A phenylalanine sits on a strand at the heart of this binding site, with a largely greasy helix face to one side and acidic residues just along the chain. It belongs to small nuclear ribonucleoprotein E from flowering plants (Mesangiospermae), part of the spliceosome's Sm ring. The binder is a nanobody.

Target sequence: MASTKVQRIMTQPINLIFRFLQSKARIQIWLFEQKDLRIEGRIIGFDEYMNLVLDEAEEINIKKDTRKSLGRILLKGDNITLMMNTGK

Starting nanobody: EVQLVESGGGVVQPGGSLRLSCAASGFTISDYNMAWYRQAAGIERELIASILSKGTQLYVDSVKGRFTISRDNSENTMYLQMNSLRAEDTGLYYCARFDVYEPDLIYWGQGTLVTVSS

Structure prediction before any mutation:
């Protein structure tokens, strides 16, 4: 399982996304210019622009410590700041 | 009608090489993400390599450096060159087409068997 540190400094982003898809990892995604909300889900599709289709997605409000089920969503790659494997 | 036909499987010794082909019809392969999966007995199909619509090639760690995915758009055919084969590479190999925006709509071939015998 790749660590967040390796993801930041060594791996091309598209290869990491492929690895997450292959391993069926549940990942947490930090959003560009959104500090209170994060997205968590399982990557089931992606393209070369890092647009992601996430399944079983949840919106996480880290300020309120709450979760909201989103189901299946498309997340545009330009909104992604960070991705990390939750280990789940 | 979308059809994918795999070929090139066979019996090889460990360390050997084999080239798989996936002939596609009913669509243009460069418009889609294409992939190779493999299935050992009693295990779910596992993704091993993909070539994305723009040509980016992706591999899982277990085959990286040994397998090469490619395509010939003029022949509408995808390939998997498998080198340095190991016993754990034995299985039924499938080519697949999927769309980023319709990921549940995966089209499969019937598979081609690769046996790496020690």
């Amino acid at each position: 399982m790749a660590s967040t540190k390796v993801q930041r400094i060594m791996t091309q982003p598209i290869n990491l996304i492929f690895r997450f898809l292959q391993s069926k990892a549940r990942i947490q995604i930090w959003l560009f210019e959104q500090k209170d909300l994060r997205i968590e889900g399982r990557i089931i599709g992606f393209d070369e622009y890092m647009n992601l289709v996430l399944d079983e997605a949840e919106e996480i409000n880290i300020k309120k410590d709450t979760r909201k089920s989103l189901g299946r969503i498309l997340l545009k790659g330009d909104n992604i700041t960070l991705m990390m494997n939750t280990g789940k | 009608e979308v059809q994918l036909v795999e070929s090139g499987g066979g019996v090889v010794q460990p360390g050997g090489s084999l080239r798989l082909s996936c002939a596609a019809s009913g669509f243009t392969i460069s418009d889609y993400n294409m992939a190779w999966y493999r299935q050992a007995a009693g295990i779910e199909r596992e993704l091993i390599a993909s070539i994305l619509s723009k040509g980016t090639q992706l591999y899982v760690d277990s085959v990286k450096g040994r397998f090469t995915i490619s395509r010939d758009n003029s022949e509408n055919t995808m390939y998997l060159q498998m080198n340095s084969l190991r016993a754990e590479d034995t299985g039924l190999y499938y080519c697949a087409r999927f769309d980023v925006y319709e990921p549940d709509l995966i089209y499969w071939g019937q598979g081609t068997l690769v046996t790496v015998s020690s």

That phenylalanine is the target's Phe46. Numbering runs sequentially along each chain and follows no antibody scheme. Each trial makes mutations in the template, the best nanobody so far, either in its binding loops (CDR1, CDR2 and CDR3) or close beside them. All the structures and effects here are a model's predictions, untested by experiment.

What happens when CDR2 trades a hydrophobic side chain for a polar one, Leu52→Asn?

Prediction: The complex is expected to be strongly destabilized. Leu52 rests against the target's Glu48, and with asparagine the model finds no reliable way to dock the nanobody. The side chains are similar in size, so the loss of nonpolar surface is the likely cause.

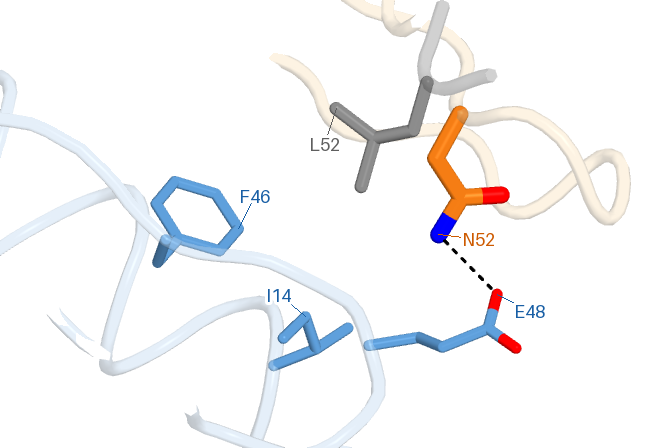
Leu52→Asn, with the old side chain in gray, the new one in orange, and target residues Ile14, Phe46 and Glu48 in blue. In every panel, a dashed line is a polar contact in that particular model; the text counts only contacts that most of the models share.

How does Asn33→Tyr in CDR1 fare alongside Pro103→Val in CDR3?

Prediction: By the model, this nanobody is less likely to bind. Asn33 hydrogen-bonds to the backbone of the target's Phe46, and Pro103 lies against target residues Ile44 and Val53. The variant has no trustworthy pose, and neither mutation can be singled out.

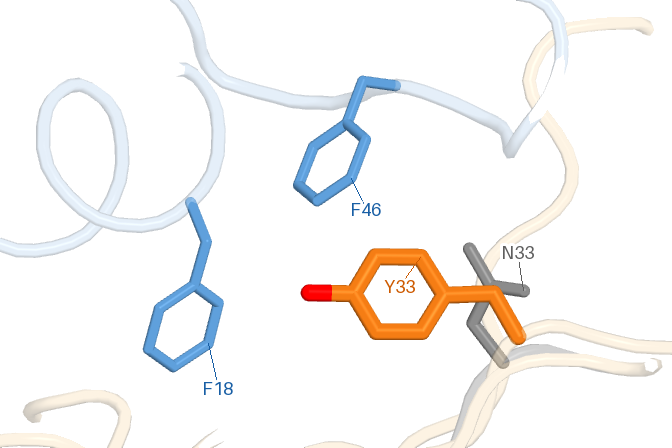
Asn33→Tyr beside the target's Phe18 and Phe46.

What about shortening a CDR2 side chain with Lys54→Asn, together with Pro103→Ala?

Prediction: Modelled stability is essentially unchanged, and the template stays. Lys54 leans on the target's Glu48 and Tyr49, whereas Asn54 only grazes Glu48. Ala103 gives up proline's packing and just brushes the target's Arg72. New contacts from the binder's Ser53 and Val100 may offset these losses.

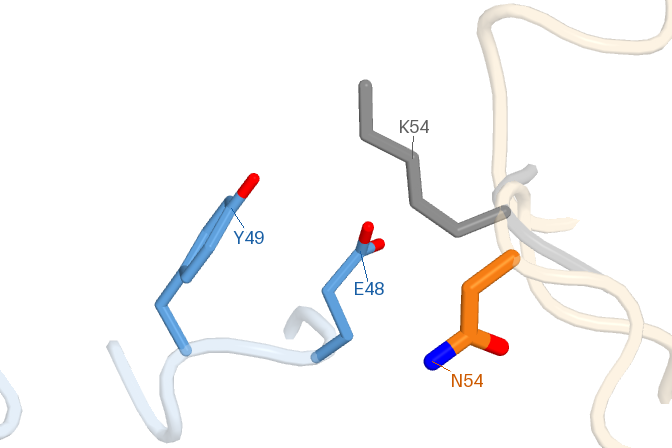
Lys54→Asn with the target's Glu48 and Tyr49.

What does a negative charge in CDR1, Asn33→Glu, do?

Prediction: It is predicted to stabilize the complex, and the variant becomes the template. Glu33 exchanges the hydrogen bond to the target's Phe46 for packing against Asp47. Elsewhere, the binder's Leu47 and Phe98 reach the target's Leu21, and its Ser53 hydrogen-bonds to the target's Glu48. Since Glu33 sits near the like charge of Glu48, the benefit may come from these wider adjustments.

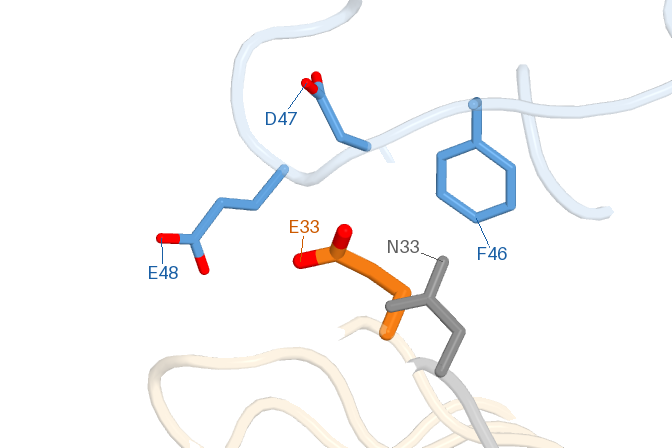
Asn33→Glu next to target residues Phe46, Asp47 and Glu48.

What comes of Leu58→Tyr and Tyr59→Gln in CDR2, plus Phe98→Ile and Leu105→Val in CDR3?

Prediction: Binding becomes less likely in the model. The template sets Leu58 on the target's Phe18, Phe98 on its Leu21 and Gly45, and Leu105 on its Ile44, Gly45 and Val53. Reshaping so much hydrophobic surface may spoil the fit, though the variant's placement is too uncertain to show how.

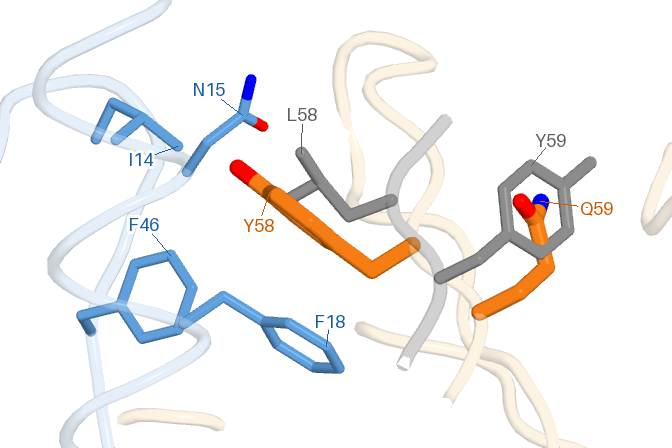
Leu58→Tyr and Tyr59→Gln near the target's Ile14, Asn15, Phe18 and Phe46.

And if the reversal Glu33→Asn comes with Lys54→Asn, Leu58→Asn and Phe98→Trp?

Prediction: Together they destabilize the modelled complex. Asn33 and Asn58 hydrogen-bond to the target's Glu48 and Asn15, respectively, and Trp98 meets its Phe46. However, Asn54 keeps little of lysine's contact, and the binder's framework Glu44 loses its salt bridge to the target's Lys24. New hydrogen bonds do not guarantee a net gain.

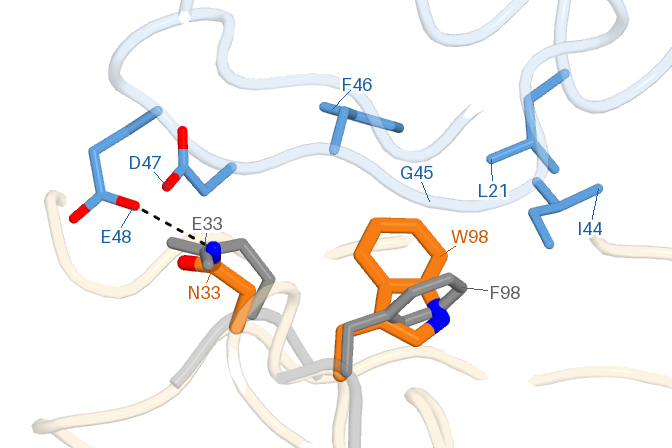
Glu33→Asn and Phe98→Trp with the target's Leu21 and the stretch from Ile44 to Glu48.

How does Leu58→Tyr do when paired with Tyr101→His in CDR3?

Prediction: The model rates this variant far less likely to bind. Tyr101 hydrogen-bonds to the target's Asn51 and Lys76 and rests on its Leu74. The shorter histidine may not span those partners, but no dependable pose emerges, and the larger ring at binder position 58 could also be responsible.

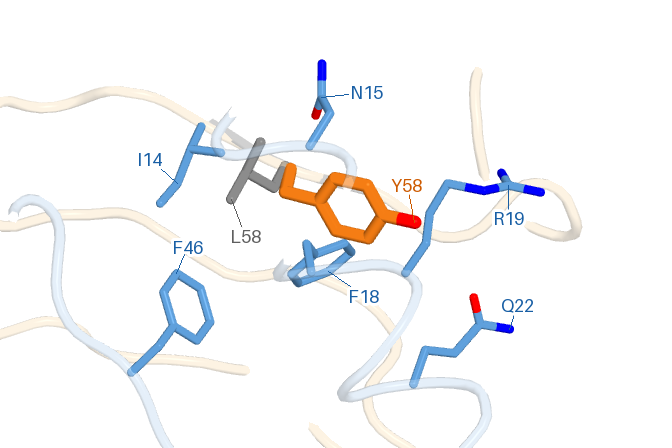
Leu58→Tyr laid onto the template's pose, near target residues including Asn15, Phe18 and Phe46.

What is the effect of Ser53→Asp and Tyr59→Lys in CDR2 with Tyr101→Phe and Ile106→Pro in CDR3?

Prediction: A large destabilization is expected. The model cannot settle on a pose, so chemistry has to suggest the reasons. Aspartate puts a negative charge where Ser53 hydrogen-bonds to the target's Glu48, and phenylalanine lacks Tyr101's hydroxyl. Tyr59 and Ile106 make only glancing contact to begin with.

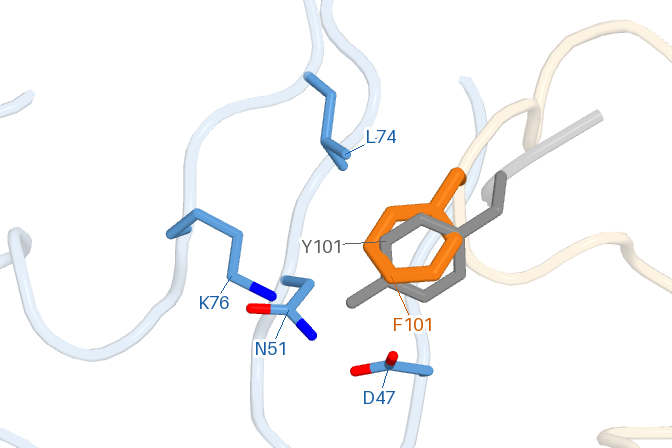
Tyr101→Phe overlaid on the template's pose, with the target's Asp47, Asn51, Leu74 and Lys76.

What difference does one extra carbon in CDR3 make, with Val100→Leu?

Prediction: The nanobody is more likely to bind, by the model, and Leu100 joins the template. Valine already touches the target's Phe46, Asp47, Val53 and Leu74. Leucine keeps those partners and extends to Gly45 and Asn51, apparently filling this largely nonpolar strand surface more completely.

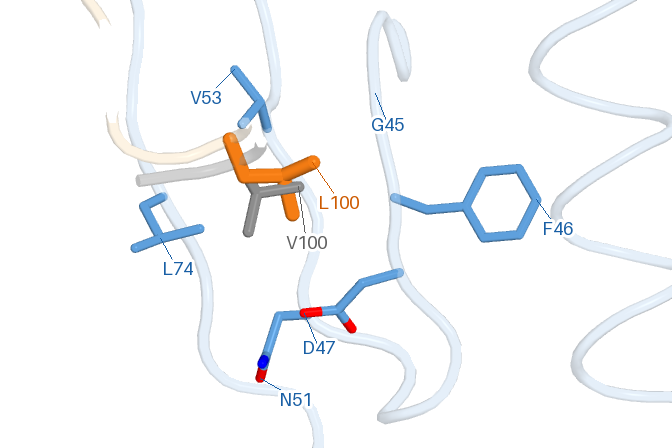
Val100→Leu among target residues Gly45, Phe46, Asp47, Asn51, Val53 and Leu74.

How does the interface respond to the larger side chains of Leu52→Trp and Phe98→Tyr?

Prediction: Computed stability falls sharply. Leu52 now nestles among the target's Ile14, Phe46 and Glu48, while Phe98 covers its Gly45. Tryptophan may be too bulky, or tyrosine's hydroxyl awkward to bury. Without a credible pose, both explanations stay open.

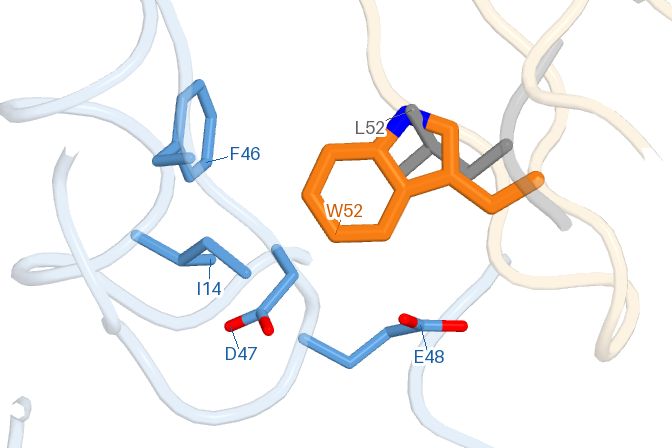
Leu52→Trp beside the target's Ile14, Phe46, Asp47 and Glu48.

What about Leu52→Val combined with Leu100→Asn?

Prediction: Binding is much less likely, according to the model. Both leucines lie against the target's Phe46 and its neighbors, and the variant cannot be placed with any certainty. Valine has less reach and asparagine is polar, so either could erode the hydrophobic center of the interface.

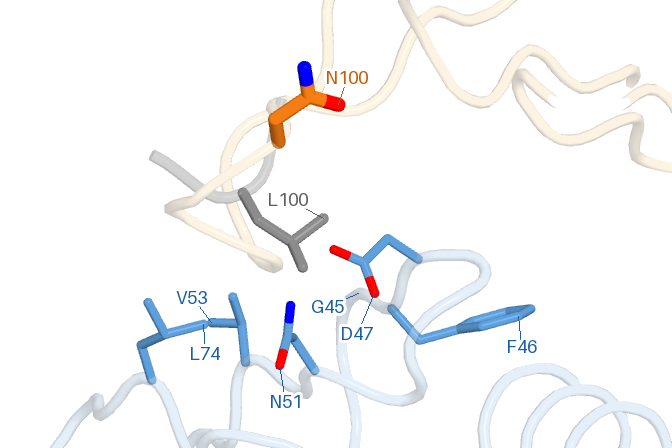
Leu100→Asn superimposed on the template's pose, with target residues including Phe46, Val53 and Leu74.

What follows from swapping a ring for a flexible, positive chain, Tyr101→Lys?

Prediction: The mutation is predicted to destabilize the complex. Tyrosine rests on the target's Leu74 and hydrogen-bonds to its Lys76, whereas lysine finds no lasting partner, perhaps partly because Lys76 repels it. The binder's neighboring Leu100 also loses touch with the target's Asn51 and Leu74.

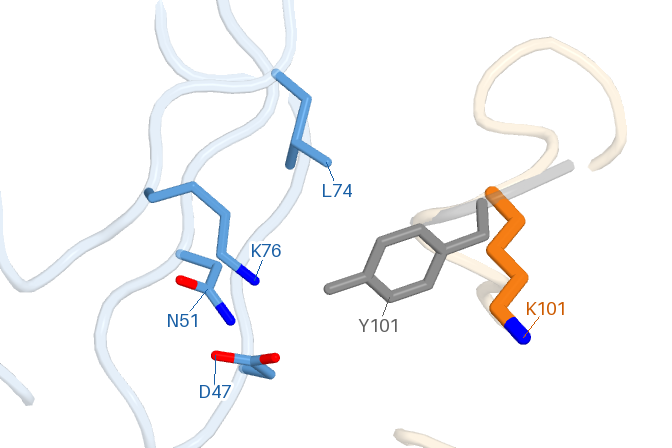
Tyr101→Lys with the target's Asp47, Asn51, Leu74 and Lys76.

How does a longer, greasier side chain in CDR2, Ser53→Met, play out?

Prediction: It leaves the nanobody less likely to bind, by the model. Here methionine, like serine, only skims the target's Glu48. The binder's Asp104 gains a salt bridge to the target's Arg72, but framework Leu47 comes away from the target's helix at Leu21 and Gln22, which may be the greater cost.

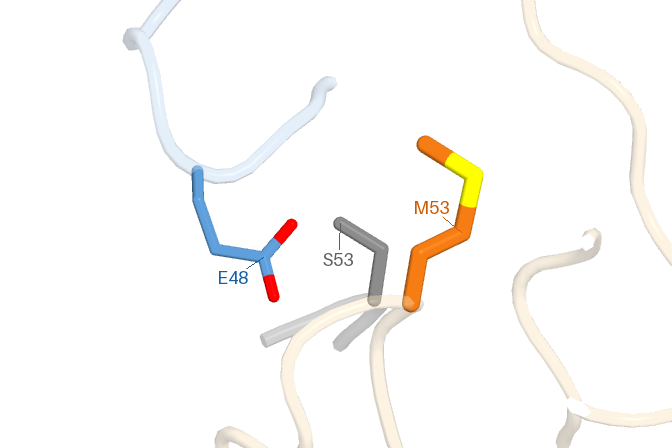
Ser53→Met near the target's Glu48.

What does Ser50→Leu, at the start of CDR2, bring?

Prediction: The modelled complex is greatly destabilized. Serine touches the target's Phe18, and leucine reaches both Phe18 and Phe46, which looks attractive. However, the binder's Glu33 loses the target's Asp47, and its Leu47 again parts from the target's Leu21 and Gln22. The added bulk may shift how this template sits, though the contacts hardly explain so large a drop.

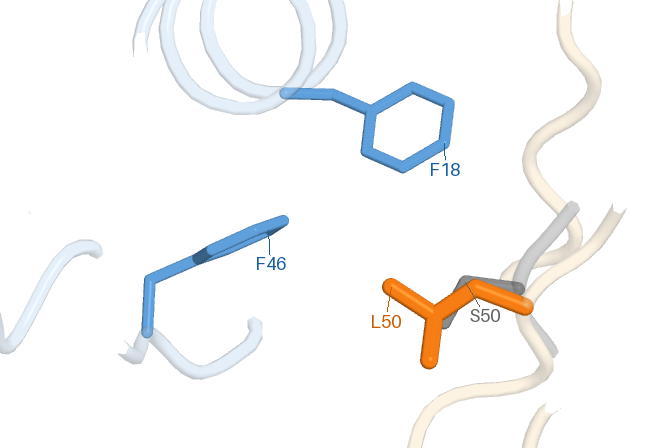
Ser50→Leu beside the target's Phe18 and Phe46.

What happens when Glu33→Pro accompanies Lys54→Asn?

Prediction: The pair is predicted to stabilize the complex, and both mutations enter the template. Pro33 keeps the packing against the target's Asp47 without holding a negative charge near Glu48. Asn54 still touches the target's Glu48 but gives up lysine's hydrogen bonds. Relief of charge repulsion is a plausible reason, although proline is not tested alone.

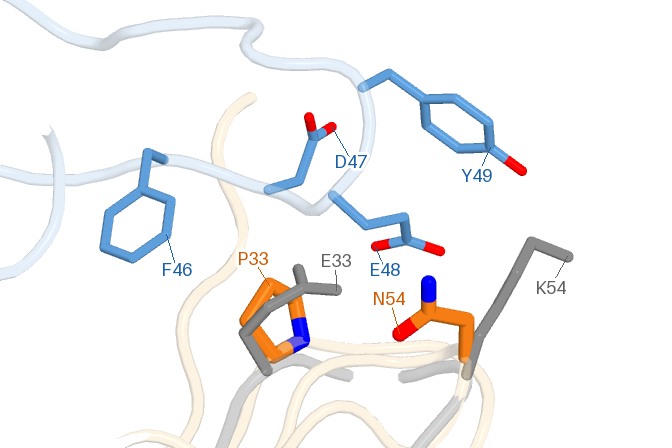
Glu33→Pro and Lys54→Asn with target residues Phe46, Asp47, Glu48 and Tyr49.

How does an acidic side chain fare in CDR3, with Tyr101→Glu?

Prediction: The computed likelihood of binding drops steeply. Glutamate might seem a natural partner for the target's Lys76, yet it makes no persistent contact. Tyrosine's hydrogen bond to that lysine and its packing on Leu74 both disappear. With either charge faring poorly here, the ring's shape and reach probably matter.

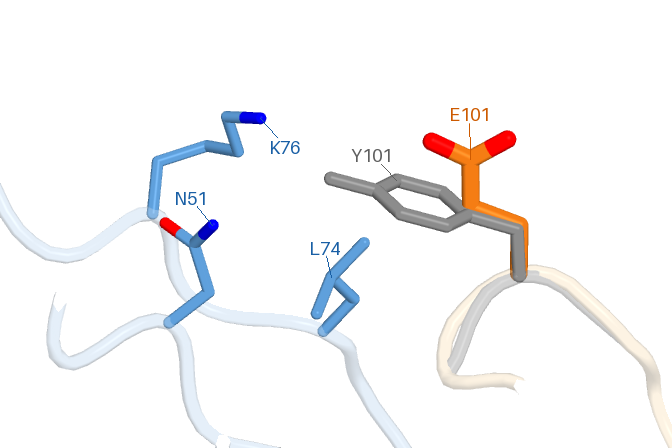
Tyr101→Glu near the target's Asn51, Leu74 and Lys76.

What does Ser53→Met do now that the template carries Pro33 and Asn54?

Prediction: It is expected to destabilize the complex severely. Serine has only a faint contact with the target's Glu48, and the methionine variant yields no convincing pose, so the contacts offer no explanation.

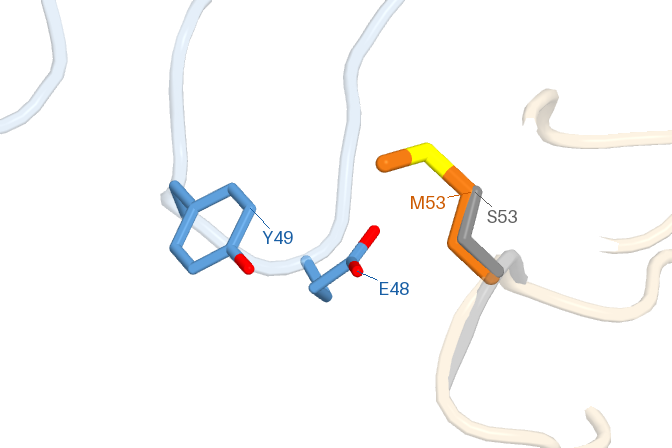
Ser53→Met laid onto the template's pose, beside the target's Glu48 and Tyr49.

What results from Ile29→Phe in CDR1 with Phe98→Trp, Leu100→Val and Tyr101→Lys in CDR3?

Prediction: This design is far less likely to bind, by the model. Binder position 29 has no steady contact before or after, and Trp98 spreads over the target's Leu21, Gly45 and Phe46. But Val100 loses the target's Asn51, Val53 and Leu74, while Lys101 scarcely reaches Leu74. Earlier single mutations favor leucine and tyrosine at these positions, making their loss the likeliest cause.

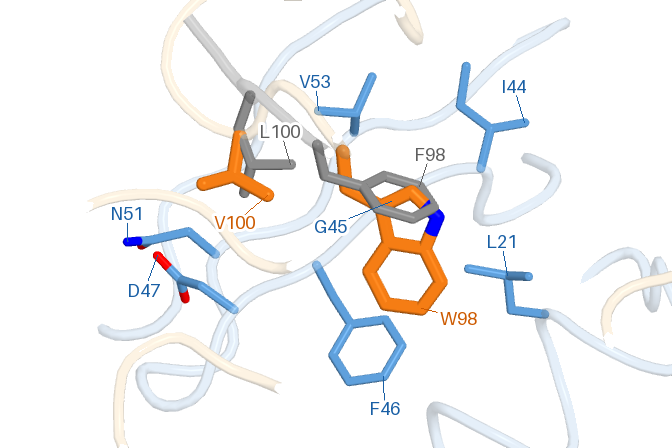
Leu100→Val and Phe98→Trp with target residues including Leu21, Gly45, Phe46 and Val53.

What comes of combining Ser50→Leu and Ser53→Met in CDR2 with Phe98→Trp and Pro103→Leu in CDR3?

Prediction: The combination stabilizes the modelled complex and becomes the template. Leu50 spans the target's Phe18 and Phe46, and Trp98 covers its Leu21, Gly45 and Phe46, where phenylalanine reaches only Gly45. Met53 now lies along the target's Asp47, Glu48 and Tyr49, with a backbone hydrogen bond to Glu48. Leu103 turns proline's light touch on the target's Arg72 into a backbone hydrogen bond.

Leu50 and Met53 are each unfavorable alone in earlier trials, so their value seems to depend on their neighbors. The mutations may jointly seat the nanobody in a way that accommodates the extra bulk, but none can take individual credit.

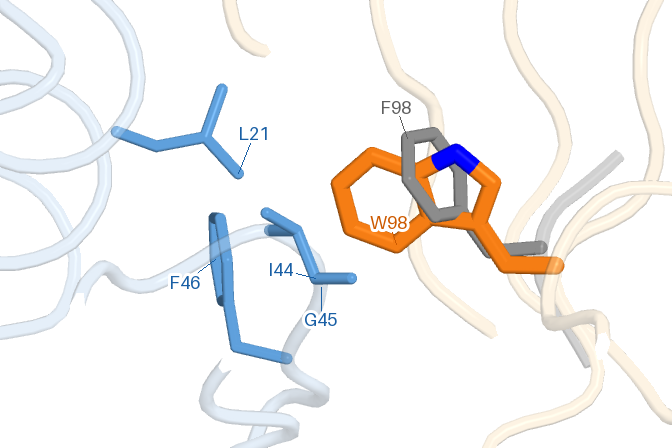
Phe98→Trp with the target's Leu21, Ile44, Gly45 and Phe46.

This template is the best design overall, and the model rates it far more likely to bind than the starting nanobody. It carries Asn33→Pro, Ser50→Leu, Ser53→Met, Lys54→Asn, Phe98→Trp, Val100→Leu and Pro103→Leu, and its interface is predicted with confidence.

Final nanobody: EVQLVESGGGVVQPGGSLRLSCAASGFTISDYPMAWYRQAAGIERELIALILMNGTQLYVDSVKGRFTISRDNSENTMYLQMNSLRAEDTGLYYCARWDLYELDLIYWGQGTLVTVSS

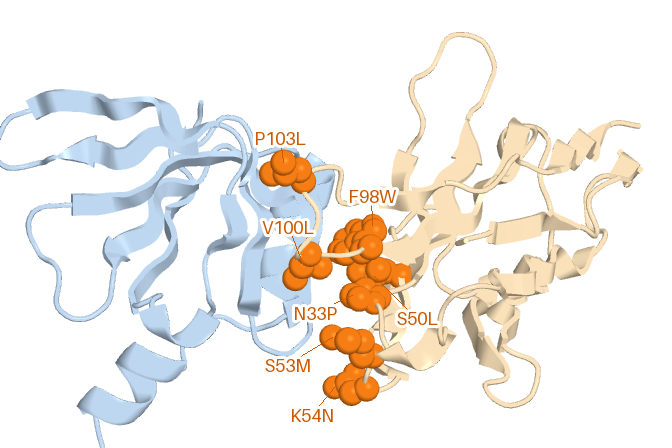
The whole final complex, with the target in pale blue, the binder in pale orange, and side chains that differ from the start as orange spheres.

Above all, the predictions favor a binder that covers the target's Phe46, the adjoining strand surface and the helix around Phe18 with well-fitted hydrophobic side chains. Leucines at binder positions 50, 52, 58 and 100 do this alongside Trp98, with Leu47 and Leu105 extending the patch. The cleanest evidence is at position 100, where leucine outperforms valine, and position 52, where it far outperforms asparagine.

Around that center, the model prefers specific polar contacts. Tyrosine at binder position 101 both packs against the target's Leu74 and hydrogen-bonds to its Lys76. Binder positions 53 and 54 make backbone hydrogen bonds with the target's Glu48, position 103 does the same with its Arg72, and framework Glu44 pairs with its Lys24. At binder position 33, near the target's acidic residues, the best design has a compact, uncharged proline.

The predictions argue against a charge at binder position 101, against polar replacements for the central leucines, and against adding bulk at position 50 or 53 in isolation. Those larger side chains are favored only when they arrive together and with Trp98 and Leu103, so the packing of CDR2 and CDR3 on this target is best judged as a whole.